Scientist: How does a small helical protein grip a mostly nonpolar patch bordered by acidic side chains? It has to bury the oily part while leaving the charges either paired or in water. That is the problem on our target, an OmpR family DNA-binding response regulator from Streptosporangiales.

The target sequence is: MRVLIVEDEAALADIVAEGLRDEGIAADVAYDTDSGTMLATTHKYDVIVLDRDTPALGYEDTRRRLAASRARLLVVAAPGDLETSPGADAYLTKPFTYPELIERVRALGTGGGHRVGL

The starting minibinder is: MFFFSKKNDDDRRERIEERRREIKRLLRRFWRDKTEKAESHDDDGEKEERVEIFWSLIKEFSELFRRARSGENPSDFEKELDRIYRKLKRLYR

A model of the two together, with the target as the first chain:
Amino acid sequence: MRVLIVEDEAALADIVAEGLRDEGIAADVAYDTDSGTMLATTHKYDVIVLDRDTPALGYEDTRRRLAASRARLLVVAAPGDLETSPGADAYLTKPFTYPELIERVRALGTGGGHRVGL
Amino acid sequence: MFFFSKKNDDDRRERIEERRREIKRLLRRFWRDKTEKAESHDDDGEKEERVEIFWSLIKEFSELFRRARSGENPSDFEKELDRIYRKLKRLYR
């Protein structure tokens, strides 16, 4: 399973990616939406983790660009931002724990090719 | 006579990079170790507190490096980095 982290908070992005790698999950990091979109279109990812706060142009445009990759989309967001973040395959509220992230990523990447309703 | 301490600046830069790597390593271990499992019946309450501590430290750490890139005084930067490091080590006790 291969995961792309799109997160402009560099320390968080690095720590999340290293946490996934500790679990045997390959992870790449993009610190902005342009880099994230480029990686998503030039590499095959099973899951993309998008921090809702990263898109400079807004969430919908970023989601559409990432949707071309066929990867499952996990959106992480502050609780108040979930209503403005439609169209993801799964959601995770900030702040989140280590097992919450790992469990959500595994569910999306290994639960077959269809959306799990959680 | 003309000895600006370029060597001292290189040494400081190297110490800062080393400490930066140590802090990221400790933050990752804290997040993994302290939010994965709690030992008591108030597991969720303790876990929430530790997660909040992790996010606070991440914000402090990220803000510090953002300020450093904008040209702030290196000695203040190193002092603040050491403060974050000590705070993190105390949490590990």

Colleague: All structures and effects here are computed predictions, not measurements. The target's patch includes Leu12, Ile15 and a loop from Lys94 to Thr97, with Glu9, Asp14, Glu18 and Asp22 around it. The binder meets it with two helices. Each trial changes binder residues and is compared with the baseline, the best design so far.

Scientist: The first trial combines Glu36Gln, Phe54Ala and Ile58Ala. Glu36 grazes the target's Pro99, Phe54 rests on its Ile15, and Ile58 on Leu12 and Ile15. What happens?

Colleague: Computed binding goes down sharply, and no reliable complex emerges. The alanines probably leave a hollow over the nonpolar patch, though no change is tested alone.

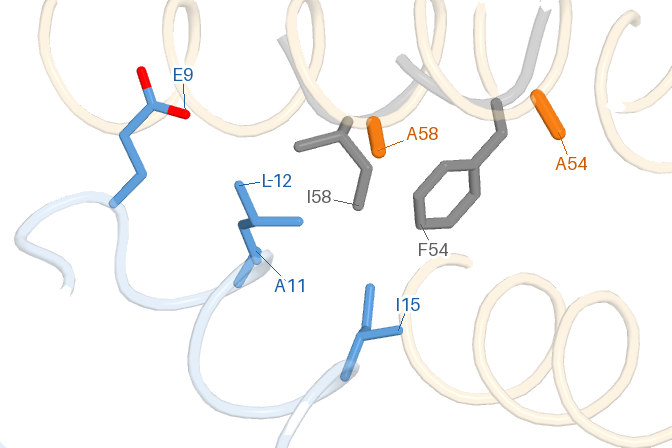
Ile58Ala and Phe54Ala near the target's Leu12 and Ile15, with old side chains gray, new ones orange and target residues blue. Dashes in these pictures mark polar contacts in a single prediction; the text counts only contacts that most of the models share.

Scientist: What about Trp31Tyr, Trp55Leu and Phe61Trp? Trp31 lies against the target's Ile15, Val16, Phe96, Thr97, Tyr98 and Leu101, and hydrogen-bonds to the Phe96 backbone. Trp55 covers Leu12 and Lys94 through Phe96, while Phe61 touches Ala11.

Colleague: The modelled interaction gets far weaker, with no trustworthy placement of the binder. Replacing both tryptophans may disturb too much packing at once.

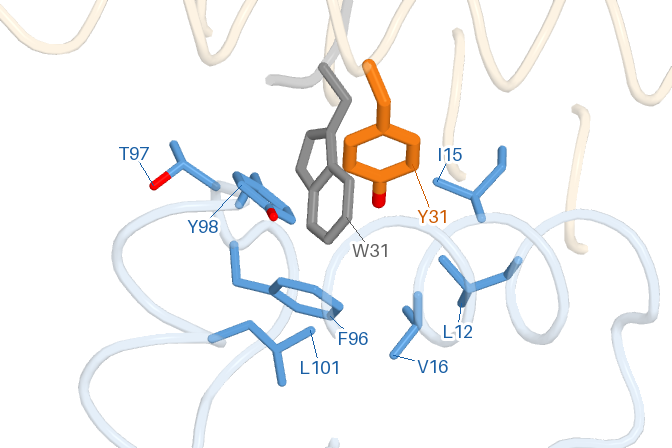
Trp31Tyr among the target's Ile15, Phe96, Tyr98 and Leu101.

Scientist: Suppose Trp31Tyr comes with Arg32Glu and Glu36Asp. Arg32 forms a salt bridge with the target's Asp22 and leans on Tyr98; the other two start as before.

Colleague: That underperforms badly in silico, again without a dependable pose. A glutamate could repel Asp22, but the tyrosine is also a suspect.

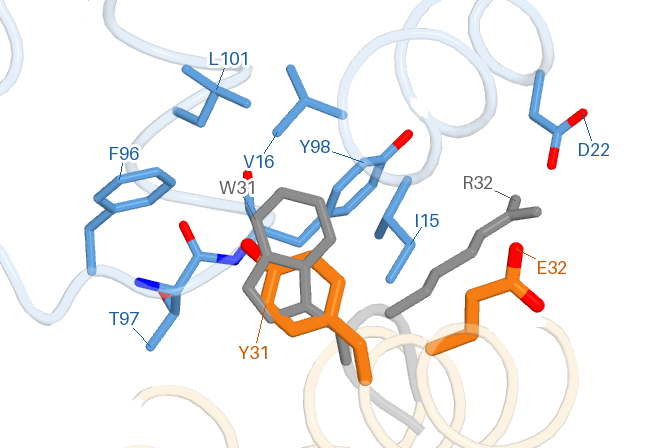
Trp31Tyr and Arg32Glu near the target's Ile15, Asp22 and Tyr98.

Scientist: And Arg32Phe, Lys47Glu and Phe54Gln? These replace the partner of the target's Asp22, a lysine brushing Thr97, and a ring on Ile15.

Colleague: They are expected to reduce affinity, and the binder's position is uncertain. Losing a charge pair and putting a polar amide against Ile15 could both contribute.

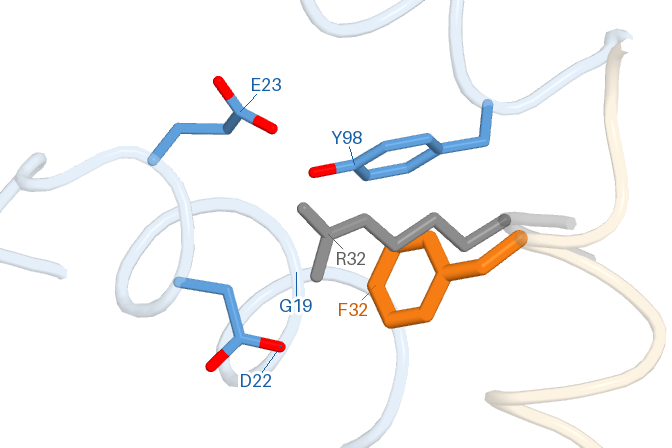
Arg32Phe near the target's Asp22 and Tyr98.

Scientist: Take Arg32Lys, Val51Leu and Trp55Phe. Arg32 pairs with the target's Asp22, Val51 sits on Pro95 and Thr97, and Trp55 spans Leu12 and the loop.

Colleague: Computed binding goes up, so all three enter the baseline. Lys32 and Phe55 keep their predecessors' contacts, Leu51 also reaches the target's Phe96, and the binder's Ser62 gains a hydrogen bond to the Ala11 backbone. A longer aliphatic chain beside a smaller ring may fit the loop more closely.

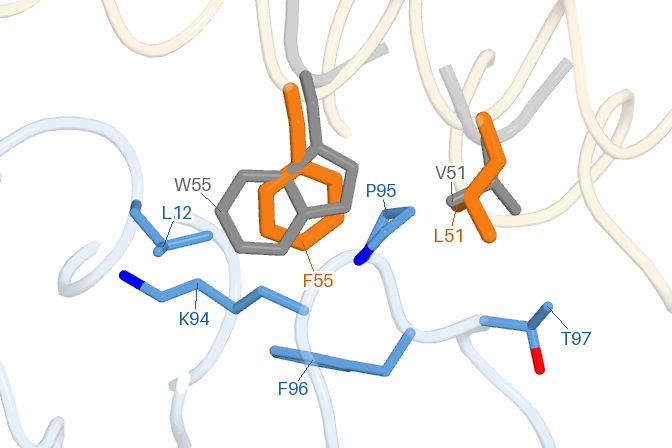
Trp55Phe and Val51Leu against the target's Leu12, Pro95 and Phe96.

Scientist: How do Lys24Asp, Glu52Phe and Phe55Met fare? Lys24 has a salt bridge to the target's Asp14, Glu52 hardly touches Pro95, and Phe55 covers Leu12 and the loop.

Colleague: The modelled interaction weakens. Asp24 has no stable partner, and Phe52 still only skims Pro95. Met55 keeps Leu12 and Phe96 but loses Lys94 and Pro95, suggesting that a flexible chain covers this loop less well than a flat ring.

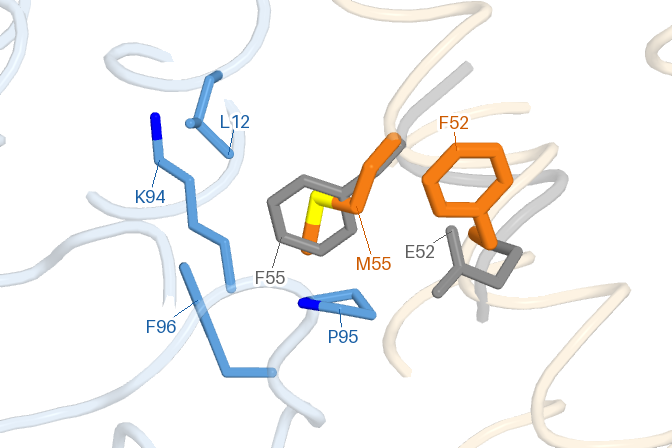
Phe55Met and Glu52Phe near the target's Leu12, Lys94 and Pro95.

Scientist: Then Lys24Arg, Leu51Met and Phe55Ala? Lys24 pairs with the target's Asp14, Leu51 lies along Pro95 through Thr97, and Phe55 is as before.

Colleague: This set underperforms in silico. Arg24 touches Asp14, Ile15 and Glu18, moving its salt bridge to Glu18, and Met51 preserves the leucine's contacts. Ala55 makes no lasting contact, so the missing ring is the likeliest cause.

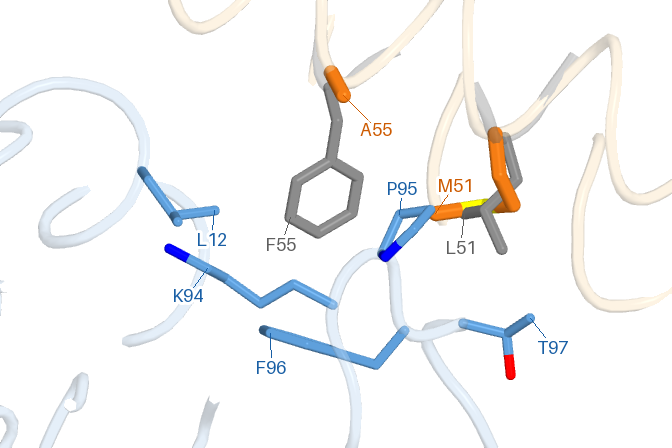
Leu51Met and Phe55Ala beside the target's Pro95, Phe96 and Thr97.

Scientist: What of Arg28His and Lys32Arg? Both old residues form salt bridges with the target's Asp22. Arg28 also lies on Ile15 and Glu18, and Lys32 on Tyr98.

Colleague: Computed binding is about level, and the baseline stays. His28 keeps the packing and hydrogen-bonds to Asp22, while Arg32 does what lysine does. Position 28 apparently can do without a salt bridge.

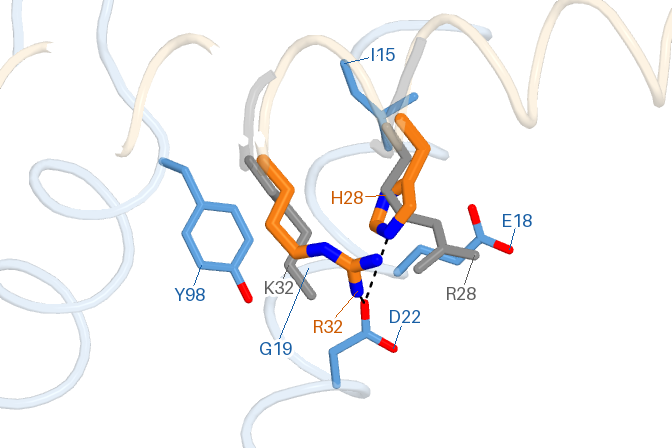
Arg28His and Lys32Arg near the target's Glu18, Asp22 and Tyr98.

Scientist: Consider Leu51Ile and Phe55Val, at the two positions lying over the target's Pro95 and Phe96.

Colleague: A large drop in affinity is expected. Ile51 loses Phe96, Val55 barely reaches Pro95, and the binder's Ser62 gives up its hydrogen bond to Ala11. Both replacements branch close to the backbone and probably lack the reach for this surface.

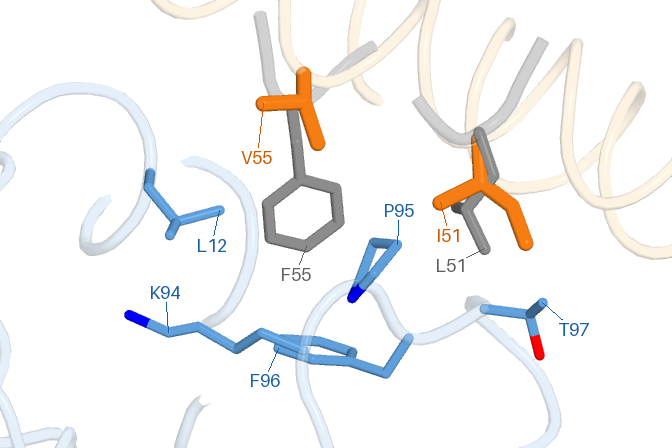
Leu51Ile and Phe55Val facing the target's Pro95 and Phe96.

Scientist: What do Thr35Pro, Phe55Tyr and Lys59Arg do? Thr35 now only brushes the target's Thr97 and Tyr98, Phe55 covers Leu12 and the loop, and Lys59 grazes Glu9.

Colleague: Computed binding falls. Tyr55 adds a hydrogen bond to the Phe96 backbone but loses Lys94. Pro35 just skims Thr97, and Arg59 just skims Glu9. Proline may strain the binder's first helix, or the hydroxyl may be costly to bury.

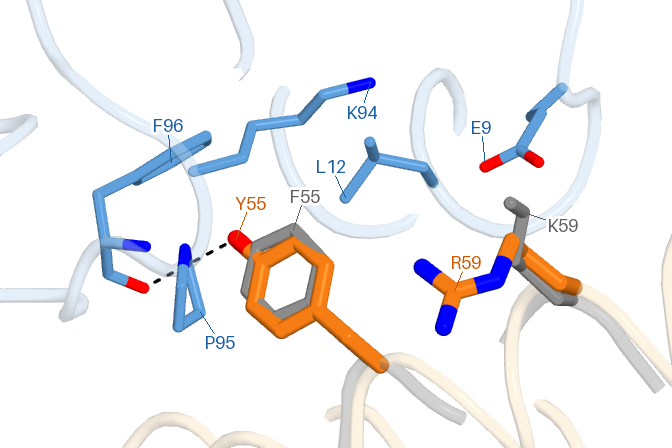
Phe55Tyr and Lys59Arg near the target's Glu9, Lys94 and Phe96.

Scientist: And Arg28Phe with Ser40Pro? Arg28 lies on the target's Ile15 and Glu18 and pairs with Asp22. Ser40 is in a binder loop, with no steady target contact.

Colleague: The pair outperforms in silico and joins the baseline. Phe28 gives up the salt bridge but spreads across Ile15, Glu18, Gly19 and Asp22. Glycine has no side chain, so it plausibly leaves room for a ring to lie flat. The binder's Lys59 also settles against Glu9. Pro40 stays off the interface, although it could help by stiffening its loop.

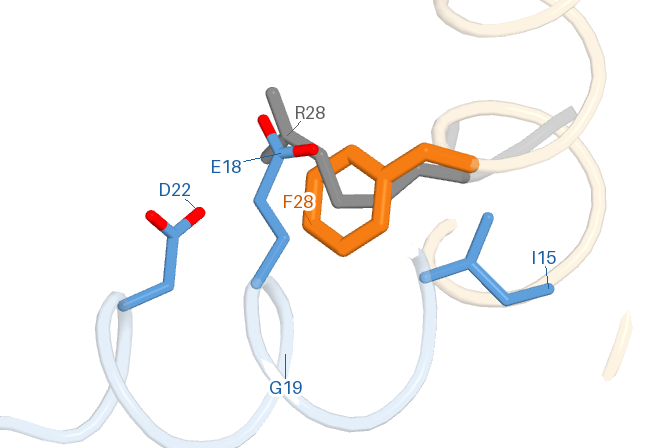
Arg28Phe over the target's Ile15, Glu18, Gly19 and Asp22.

Scientist: How about Ile58Leu with Lys59Arg? Ile58 touches the target's Ala11, Leu12 and Ile15. Lys59 rests on Glu9, with a backbone hydrogen bond between them.

Colleague: These are expected to enhance affinity, and both are kept. Leu58 touches the same residues, perhaps with a shape better suited to the helix. Arg59 now forms a salt bridge with Glu9, despite the target's positive Lys94 nearby. That bridge may help, but it is absent in the earlier Arg59 trial, so it seems to depend on context.

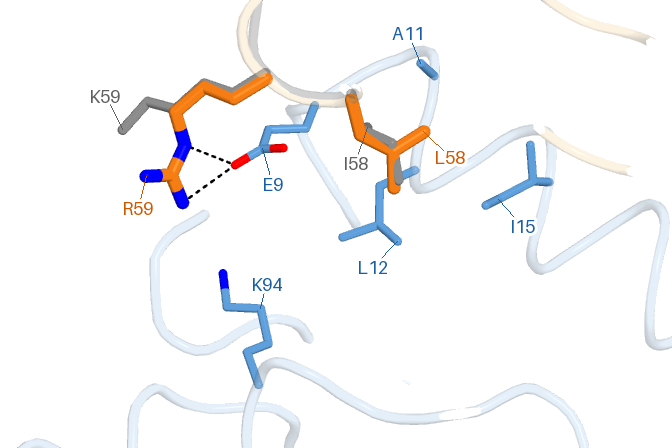
Ile58Leu and Lys59Arg near the target's Glu9, Leu12, Ile15 and Lys94.

Scientist: Now Phe28Thr, Trp31Tyr and Arg59Lys. Phe28 covers the target's helix around Gly19, Trp31 sits between Ile15 and Tyr98, and Arg59 pairs with Glu9.

Colleague: The modelled interaction becomes much weaker, and no convincing complex forms. Every trial containing Tyr31 ends this way, which casts suspicion on it without isolating it. Removing the ring at 28 may add to the loss.

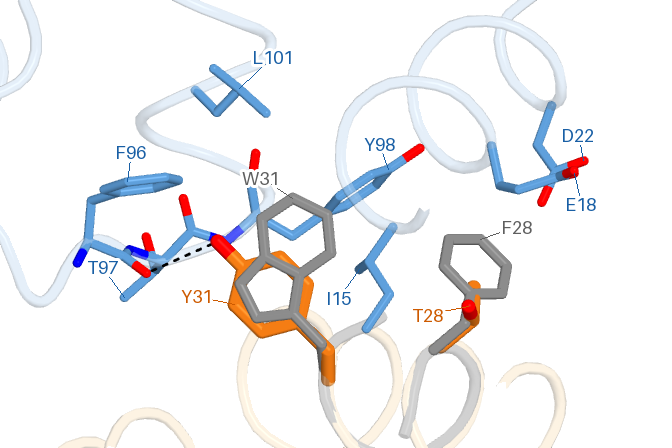
Trp31Tyr and Phe28Thr near the target's Ile15, Glu18 and Phe96.

Scientist: What about Met1Ser, Phe61Leu and Phe65Met? Phe61 touches the target's Ala11, while Met1 and Phe65 have no regular partner there.

Colleague: Computed binding rises, making this the baseline. Leu61 retains Ala11, Met65 reaches Ala10 and Ala11, and Ser1 makes no steady contact. Slimmer, more flexible side chains may settle better over these alanines, extending the nonpolar interface.

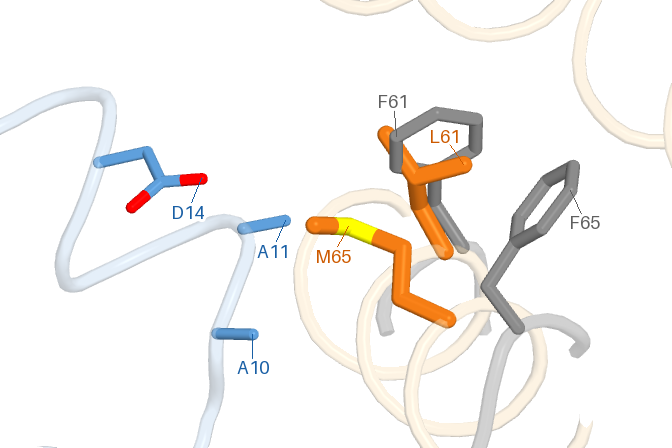
Phe65Met and Phe61Leu beside the target's Ala10 and Ala11.

Scientist: Then Lys32Leu, Glu36Arg and Arg69Tyr? Lys32 contacts the target's Asp22 and Tyr98, while Glu36 and Arg69 barely meet Pro99 and Ala10, respectively.

Colleague: Affinity is expected to decline. Leu32 keeps Tyr98 but cannot pair with Asp22, and Tyr69 has no steady contact. Arg36 gains a salt bridge to the target's Glu23 and packs against Tyr98, yet this apparently fails to make up for losing the Asp22 pair.

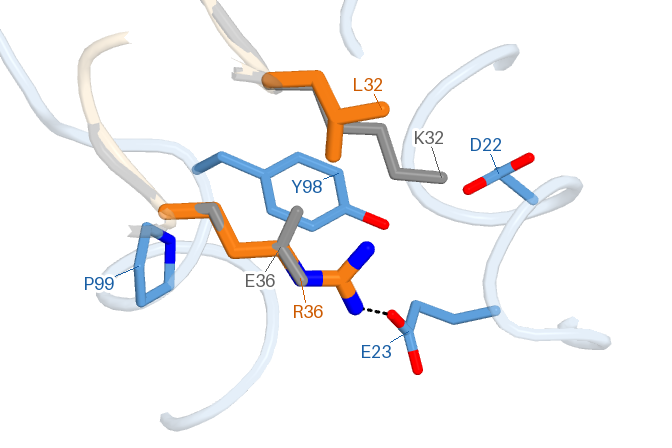
Lys32Leu and Glu36Arg near the target's Asp22, Glu23 and Tyr98.

Scientist: And Lys24Glu, Trp31Phe and Arg50Lys? Lys24 pairs with the target's Asp14, Trp31 fills its nonpolar site and bonds to the Phe96 backbone, and Arg50 has no stable contact.

Colleague: The modelled interaction is essentially unchanged, so the baseline stands. Glu24 puts a like charge near Asp14, and Lys50 stays off the target. Phe31 loses Val16 and the hydrogen bond but keeps the remaining packing. Neither that bond nor the Asp14 bridge looks essential. If tyrosine is at fault at 31, its hydroxyl is a likelier reason than its smaller ring.

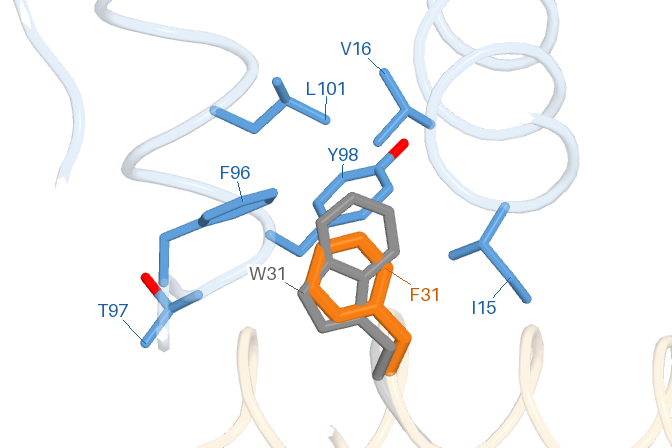
Trp31Phe among the target's Ile15, Val16, Phe96 and Tyr98.

Scientist: What happens with Leu27Ala and Glu48Tyr? Leu27 now only grazes the target's Ile15, and Glu48 has no consistent partner.

Colleague: Computed binding holds about steady, and neither change is kept. Ala27 still grazes Ile15, and Tyr48 packs against Pro95. The binder's Leu51 regains Thr97 while Leu58 loses Ala11, so small gains and losses may cancel.

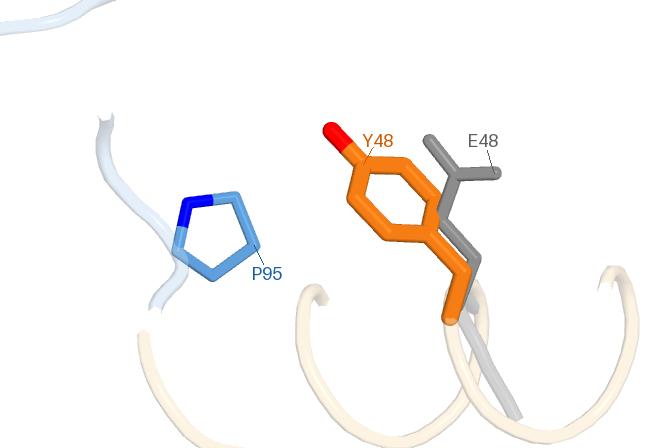
Glu48Tyr beside the target's Pro95.

Scientist: Which design is best overall?

Colleague: The one carrying Met1Ser, Arg28Phe, Arg32Lys, Ser40Pro, Val51Leu, Trp55Phe, Ile58Leu, Lys59Arg, Phe61Leu and Phe65Met. It far outperforms the start in silico, with a confidently predicted interface.

Its sequence is: SFFFSKKNDDDRRERIEERRREIKRLLFRFWKDKTEKAEPHDDDGEKEERLEIFFSLLRELSELMRRARSGENPSDFEKELDRIYRKLKRLYR

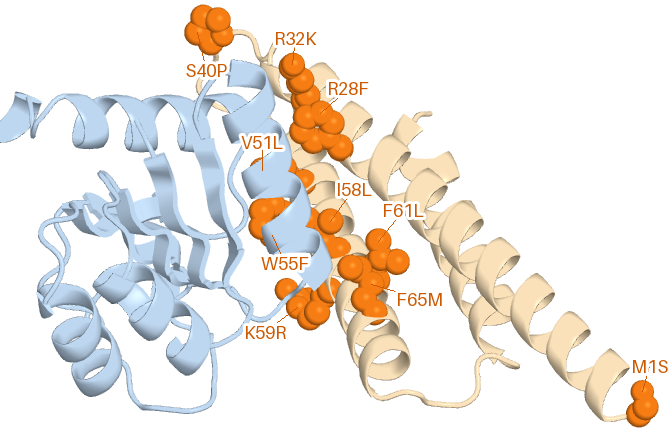
The final complex, with the target pale blue, the binder pale orange and side chains that differ from the start as orange spheres.

Scientist: So what does this target want from a binder?

Colleague: The predictions favor broad nonpolar coverage, though changes come in groups and individual roles are inferred. Binder position 31 suits tryptophan or phenylalanine between the target's Ile15 and Tyr98. Phe28 lies over Gly19, and Phe55 with Leu51 covers the loop at Pro95 and Phe96. Leu58, Leu61 and Met65 extend the coverage from Leu12 to Ala10. At the rim, the predictions favor lysine or arginine at 32 for the target's Asp22 and arginine at 59 for Glu9, while the charge at 24 seems to matter little.

They disfavor designs with tyrosine at 31, small or nonaromatic residues at 55, alanines at 54 and 58, proline at 35, or no positive charge at 32.